Fitting a nanobody around the serine of an acyl carrier protein

One serine, set between an aspartate and a methionine at the start of a helix, marks this site on an acyl carrier protein from Pseudonocardiaceae. In this protein family, that serine carries the phosphopantetheine arm that holds a growing acyl chain. The binder is a nanobody of 122 residues, numbered sequentially rather than by an antibody scheme. Every structure and outcome here comes from computation, with a predicted interface standing in for an experiment.

The target sequence: MDTDRIRETIIGFLRQVDGVPEHPSTEATFDELGVDSMSTMDLLLLVEKEFGIEIPDDRLPTITTVDRMVDFVASADQEARK

The starting nanobody: EVQLQASGGGLVQAGGSLRLSCAASGSDFGIVSMAWYRQSPGKERELVAKSRLGRITYADSVKGRFTISNDAAKNTVDLQMNSLKPEDTAVYYCNAVALFIPSGLIDLENVWGQGTQVTVSS

Predicted structure:
């Protein structure tokens, strides 16, 4: 799956969160977008299910923006194809 | 900061049942996982059951007898223990990994509850 499709999918999940704009900045942190801790957990669940991945707990602190989440998902998909 | 409160231990005859409950409390947190561990004298602490983002894992020794379940509205995880055996005798510990979103960071806290004794007599 290419990076643009991954990004659009994740943005689609974010739009389900109250207060998140239609076109959220992909460089803003989830906190800056108004996503609280519980909504962040919902987002992680949706991402893990949609892309068939498990994000290691020690990597969660680094996945603070849409851009970083896209990078992680794209990297995980690429490793699975090797 | 998250705190865990565990309850439900006690003494039961072999073949009996017990239900353990663990409640998480705090402000502005999410739960990545909740789990039950146990420790018998002279042995290392072992995983009994874990729920992580909807994925459930059981130790082989308890499959079919124990059921982990969670109630998101109450931030609780329960362990229903059926068909108890003397070898299930242990101190049971609730564990959680909590997530916090402070000022543009994602922070994780690994939290343990106080142990609760389960004793299964023959």

The serine is the target's Ser37. Nearby lie its hydrophobic Met41, Leu45 and Leu60 and its acidic Asp31, Glu48, Glu54 and Asp57. At the outset, the nanobody's CDR1 reaches Ser37 and Met41, CDR2 faces Glu48, Glu54 and Asp57, and CDR3 stretches from Asp31 and Ser37 across to Leu60, Pro61 and Thr64. Each variant makes one change to the nanobody and is compared with the reference, the best design so far.

Val97Ile, in CDR3, is predicted to be harmless. Valine only grazes the target's Asp57, and isoleucine does the same. The extra carbon apparently finds nothing new to touch, and the starting design remains the reference.

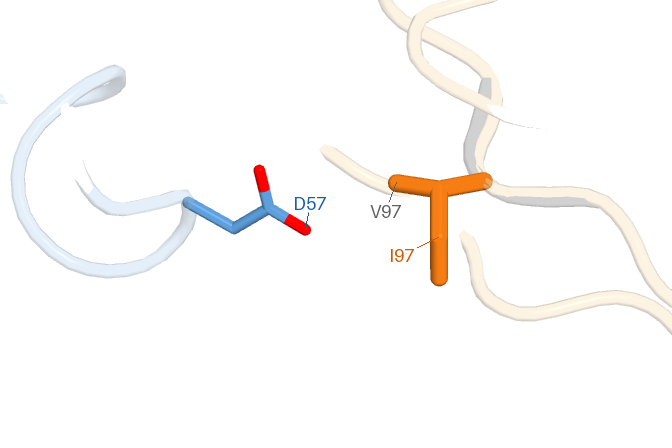
Val97Ile beside the target's Asp57, with the old side chain in gray, the new one in orange and target residues in blue. Throughout, dashed lines are the polar contacts of just the one model drawn; some don't hold up in repeat predictions, and the text doesn't count them.

Ile31Ala, in CDR1, is predicted to be helpful. Both side chains merely brush the target's Met41, but the surroundings shift: the binder's Leu53 gains packing against the target's Leu45, while its Val32, Leu53 and Leu99 ease away from Met41. Removing a bulky side chain may let the loops settle differently along this helix. Ala31 enters the reference.

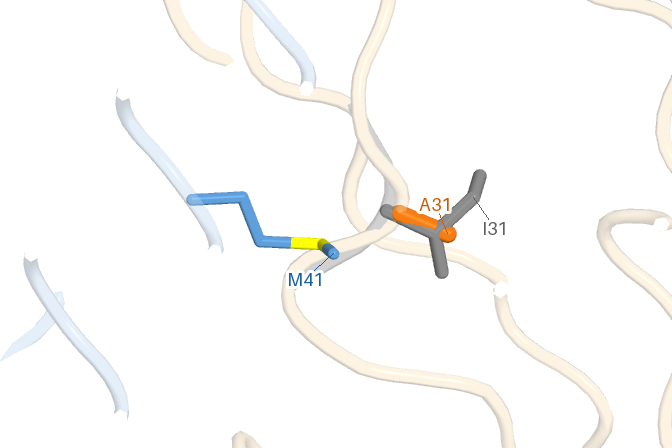
Ile31Ala next to the target's Met41.

The CDR2 change Ile56Leu is predicted to be neutral. Neither isomer holds a steady contact with the target. The binder's Ile106 loses its packing against the target's Leu60 at no evident cost, and the reference stands.

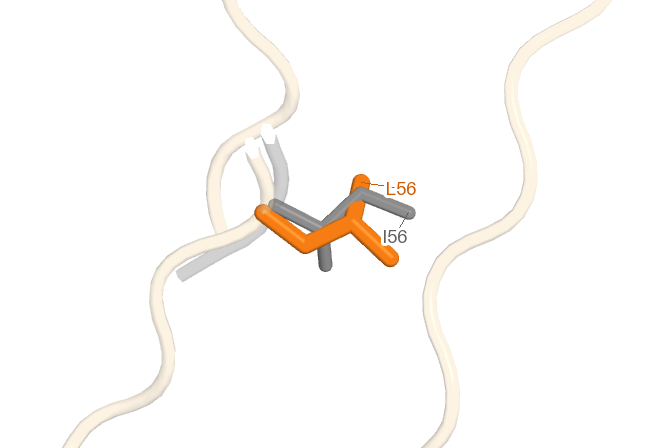
Ile56Leu, with no target residue near enough to draw.

Leu99Ser, in CDR3, is predicted to be very harmful. Leucine rests against the target's Ser37 and Thr40, and with serine the nanobody can no longer be placed reliably. A short polar side chain probably cannot cover this stretch of helix as leucine does. Leu99 stays.

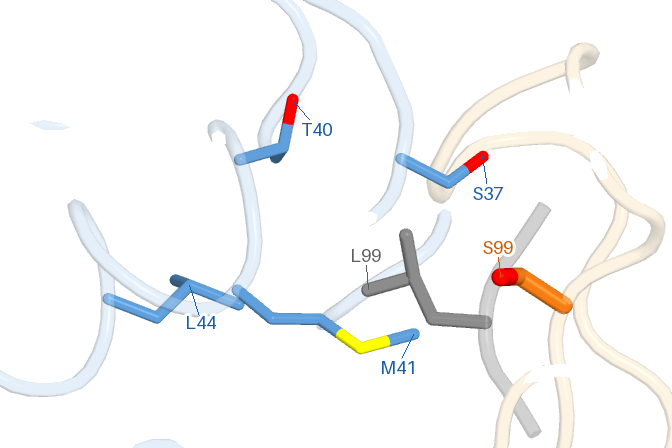
Leu99Ser among the target's Ser37, Thr40, Met41 and Leu44.

In CDR1, Phe29Trp is predicted to be harmful, so phenylalanine is kept. Either ring only skims the target's Ser37 and Met38. The losses appear in CDR2, where Leu53 leaves the target's Leu45, and Arg55 gives up its salt bridge to Glu48 and its packing against Glu54. The larger ring may disturb how the binder's loops sit together.

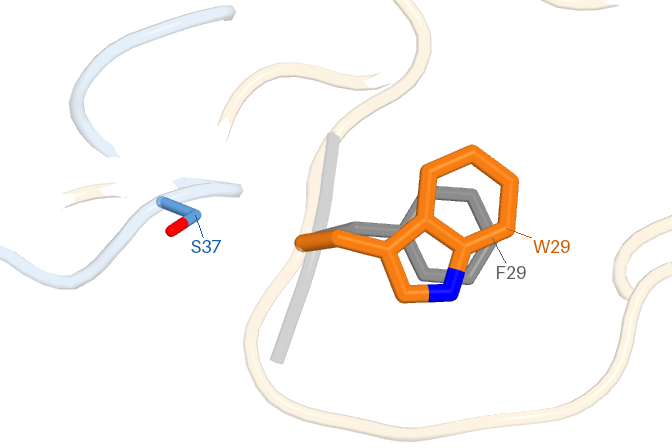
Phe29Trp near the target's Ser37.

Ser103Gly is predicted to make no real difference. This CDR3 position has only a glancing contact with the target's Asp31, with or without a side chain, so the serine hydroxyl seems to contribute little. The reference is unchanged.

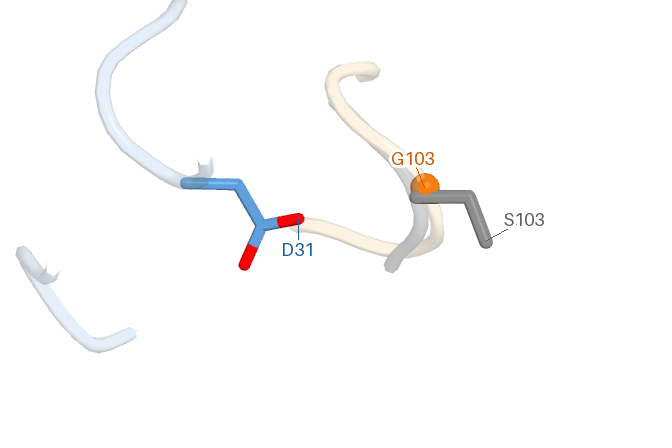
Ser103Gly beside the target's Asp31.

Leu108Val, further along CDR3, is predicted to be harmful. Leucine lies against the target's Asp57 and Leu60, whereas the shorter valine meets Leu60 and Pro61. The binder's Arg52, Leu53 and Val97 gain packing against Glu54, Met41 and Asp57 respectively, but its Arg55 and Ile106 lose theirs against Glu54 and Leu60, and Ile101 loses its backbone hydrogen bond to Ser37. The rearrangement seems a poor trade in this reference, which keeps leucine.

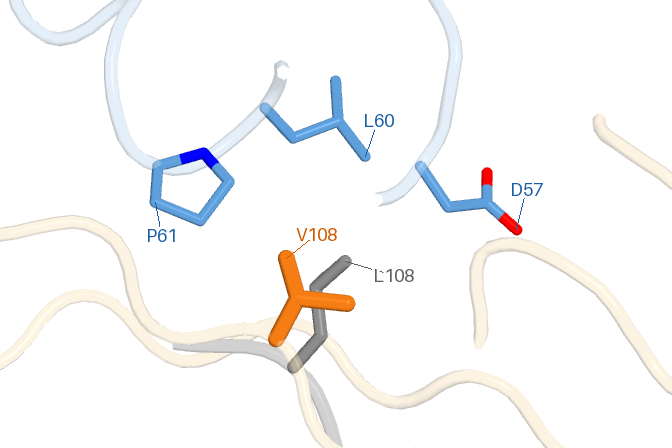
Leu108Val with the target's Asp57, Leu60 and Pro61.

Gly104Ser, also in CDR3, is predicted to be strongly harmful. The glycine backbone forms a hydrogen bond with the target's Asp31, while serine keeps just a faint contact with Thr29 and Asp31. The binder's Leu53 and Ile106 also slip off the target's Leu45 and Leu60. Losing the hydrogen bond is a plausible cause, and Gly104 is retained.

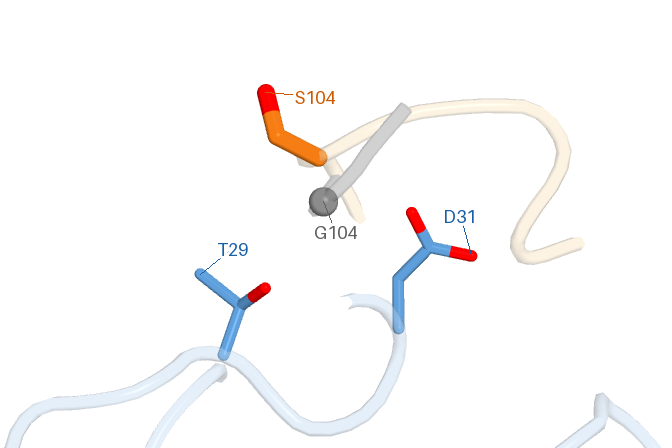
Gly104Ser near the target's Thr29 and Asp31.

Leu108Lys is predicted to do severe harm and is dropped. Lysine still lies against the target's Asp57, but it forms no salt bridge and abandons Leu60. The binder's Arg52 gains contact with Glu54, while its Leu99 comes away from Ser37 and Thr40 and its Leu53 from Leu45. Despite the acid next door, this position appears to want a nonpolar group against Leu60.

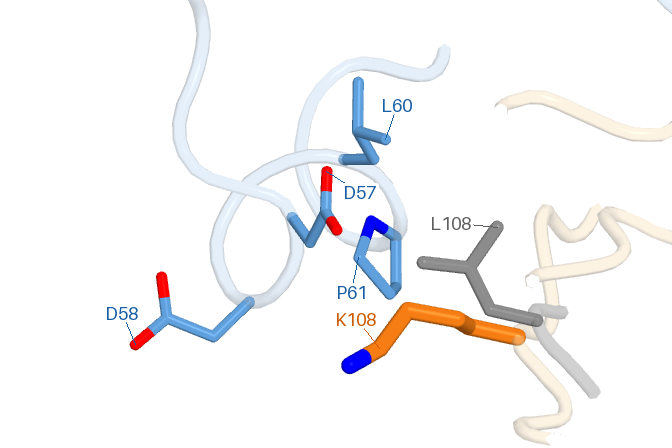
Leu108Lys with the target's Asp57, Asp58, Leu60 and Pro61.

Back in CDR1, Phe29Ile is predicted to be very harmful. No dependable binding arrangement emerges, although phenylalanine has so little contact with the target's Ser37 and Met38. Since tryptophan also fares poorly, Phe29 may support the loop through a fit that neither a larger ring nor a branched chain reproduces. It stays in the reference.

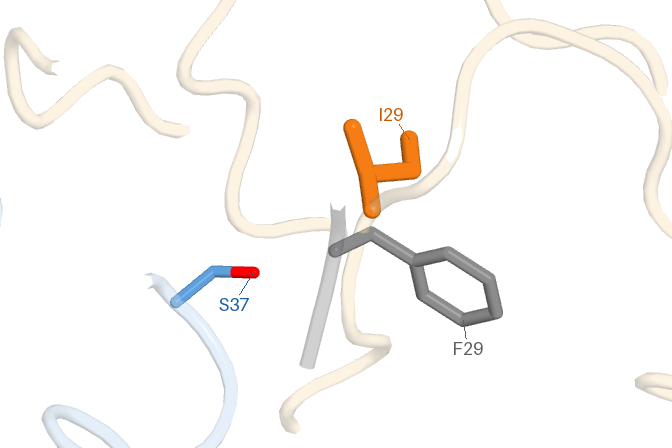
Phe29Ile near the target's Ser37.

Val32Ser, in the same loop, is also predicted to be highly harmful. Valine sits lightly against the target's Met41, Asp57 and Leu60, and with serine the modelled complex becomes uncertain. Such slight contacts hardly explain the loss, though a hydroxyl may be unwelcome between largely greasy neighbors. Val32 is kept.

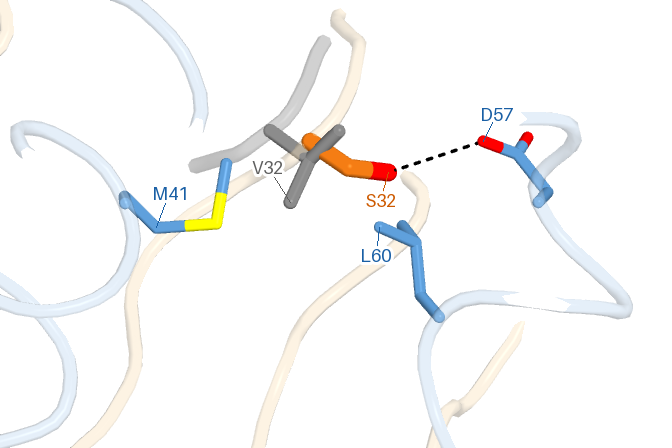
Val32Ser among the target's Met41, Asp57 and Leu60.

Leu105Gly, in CDR3, is predicted to be helpful. Leucine just reaches the target's Thr64, and glycine lightly touches both Thr64 and Asp31. The binder's Leu99 gains a backbone hydrogen bond to Ser37, although its Leu53 and Ile106 lose their packing against Leu45 and Leu60. Glycine's flexibility may let the loop fit more closely around the serine. The reference now carries Ala31 and Gly105.

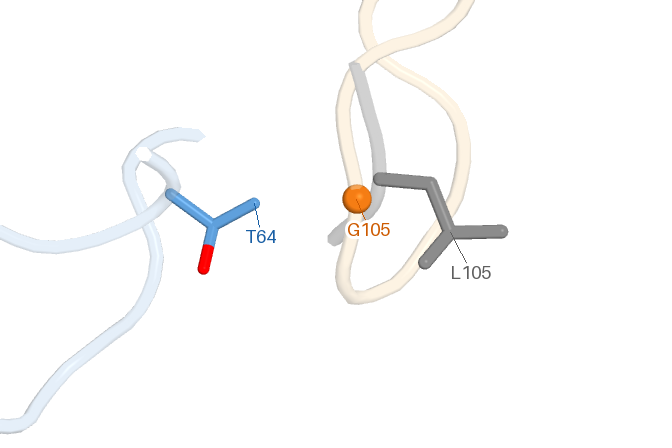
Leu105Gly beside the target's Thr64.

Made in this new reference, Leu108Val is predicted to be harmless. Valine again trades the target's Asp57 for Pro61 while holding Leu60. The binder's Arg52, Leu53 and Val97 gain the same packing as before, and its Leu99 and Ile101 lose their backbone bonds to Ser37. The contacts do not explain the milder outcome, but the cost of valine seems to depend on the rest of the loop. With nothing gained, leucine stays.

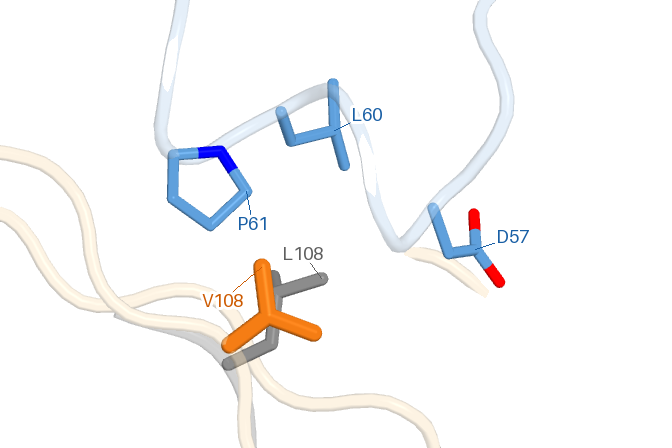
Leu108Val in the Gly105 design, with the target's Asp57, Leu60 and Pro61.

Ser103Arg is predicted to be neutral and is not adopted. Like serine and glycine, arginine only skirts the target's Asp31, and no salt bridge forms. In CDR2, Leu53 regains the target's Leu45 and Arg55 bonds to the backbone of Ile53, without a net benefit. Position 103 looks too peripheral for its side chain to matter much.

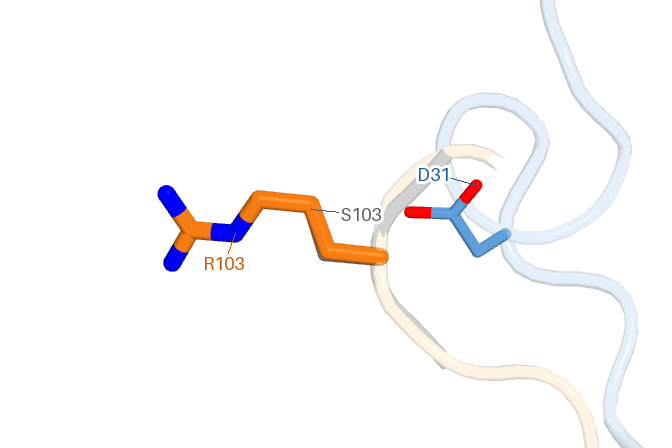
Ser103Arg beside the target's Asp31.

In CDR2, Arg52Ala is predicted to be severely harmful. Arginine forms salt bridges with the target's Glu48 and Asp57 and a hydrogen bond to the backbone of Ile55. Alanine can supply none of these, and the prediction no longer settles on a complex. The long, positive side chain probably anchors the nanobody to this acidic patch, and it remains in place.

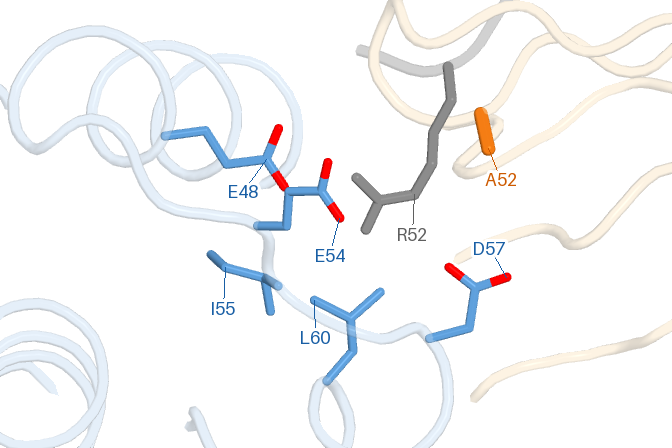
Arg52Ala with the target's Glu48, Glu54, Ile55, Asp57 and Leu60.

Asp28Gly, in CDR1, is predicted to be harmless. This position bonds to the target's Ser37 through its backbone, which glycine can do too, so the carboxylate appears dispensable. The binder's Arg55 picks up a hydrogen bond to the backbone of the target's Ile53, but the reference does not change.

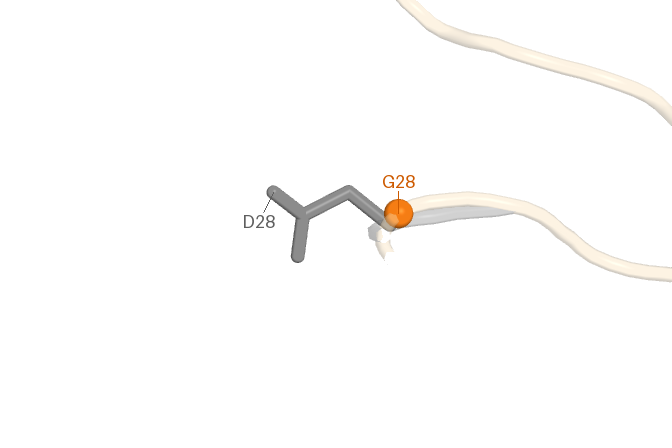
Asp28Gly, with no target residue close enough to be shown.

Val97Ile, now alongside Ala31 and Gly105, is again predicted to be neutral. Both residues remain at the fringe of the target's Asp57. The binder's Leu53 recovers its packing against Leu45, which is evidently not enough to matter, and valine stays.

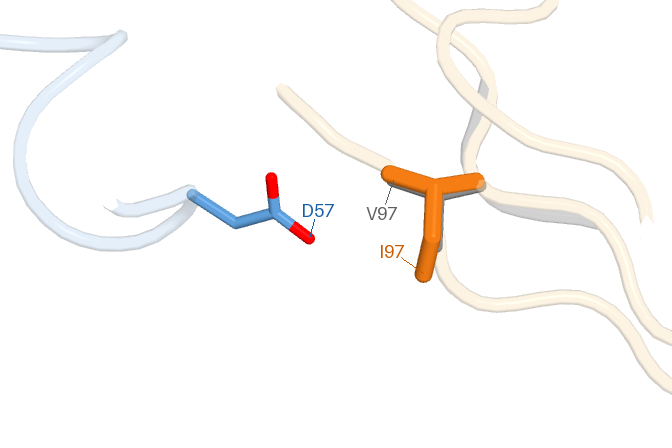
Val97Ile in the design carrying Ala31 and Gly105, beside the target's Asp57.

Gly104Arg is predicted to be harmless. Arginine preserves the backbone hydrogen bond to the target's Asp31, and it also lies against Glu32 and forms a salt bridge with it. Position 104 can therefore accept a side chain, and the difference from serine may be that the Asp31 bond survives. The neighboring Gly105, absent from the serine variant, could also play a part. The salt bridge brings no clear gain, so glycine is kept.

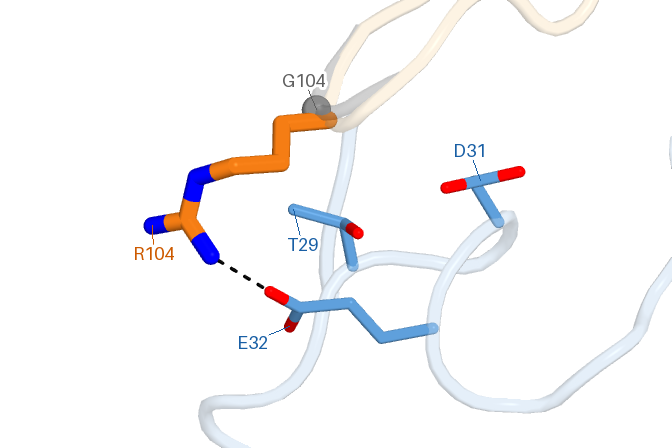
Gly104Arg with the target's Thr29, Asp31 and Glu32.

Gly30Ala, in CDR1, is predicted to be helpful. Glycine makes only slight contact with the target's Ser37, Met38 and Met41, while alanine nestles against them. The binder's Leu53 also regains Leu45, and its Arg55 bonds to the backbone of the target's Ile53. Those CDR2 contacts appear in neutral variants too, so the likelier source of the gain is the methyl group filling a small gap beside the methionines. Ala30 joins the reference.

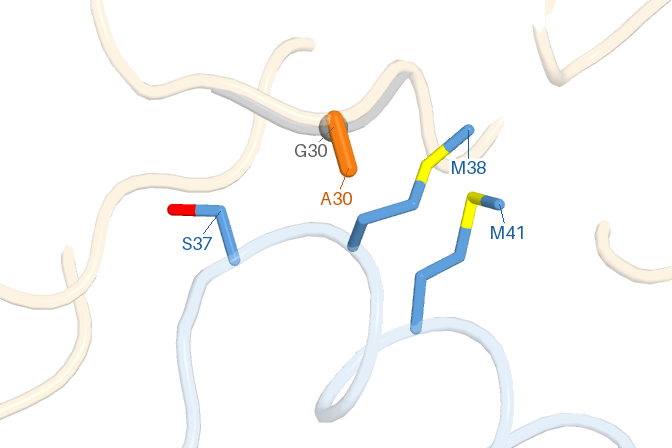
Gly30Ala against the target's Ser37, Met38 and Met41.

The best design overall combines Gly30Ala, Ile31Ala and Leu105Gly. It is predicted to be much better than the starting nanobody, and its interface is modelled with confidence.

Its sequence: EVQLQASGGGLVQAGGSLRLSCAASGSDFAAVSMAWYRQSPGKERELVAKSRLGRITYADSVKGRFTISNDAAKNTVDLQMNSLKPEDTAVYYCNAVALFIPSGGIDLENVWGQGTQVTVSS

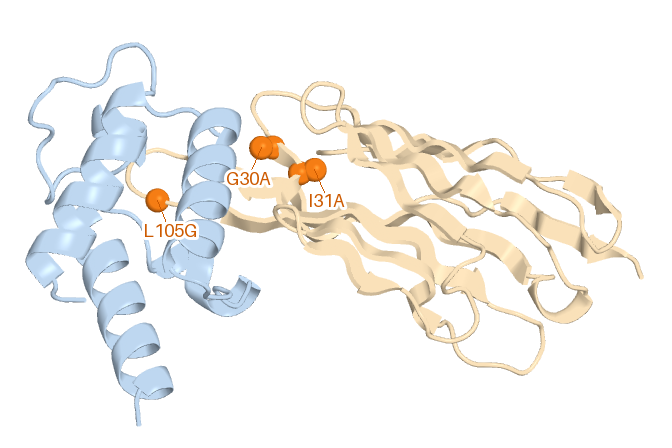
The whole final complex, with the target in pale blue, the binder in pale orange and the side chains that differ from the start as orange spheres.

For this target, the predictions favor a binder that surrounds Ser37 with backbone hydrogen bonds and close nonpolar packing. The binder's positions 28, 99 and 101 supply the bonds, Leu99 and Ile101 cover the target's Ser37 and Thr40, and a small alanine at 30 fits against Met38 and Met41. Alanine is preferred to isoleucine at 31 and glycine to leucine at 105, where the larger side chains hardly reach the target.

On the acidic side, the predictions favor arginine at 52 to span the target's Glu48 and Asp57. The binder's Arg55 also pairs with Glu48, and its Leu53 lies along Leu44 and Leu45, though neither is tested by a change. Position 108 is best served by a hydrophobic side chain against the target's Leu60, with leucine the safer choice, and position 104 by a residue that keeps the backbone bond to Asp31.

The changes to avoid are serine at 32, 99 or 104, lysine at 108, loss of the arginine at 52, and tryptophan or isoleucine in place of Phe29. Positions 28, 56, 97 and 103 tolerate the substitutions tried, but adding positive charge at 103 or 104 brings no predicted benefit, even beside the target's acids.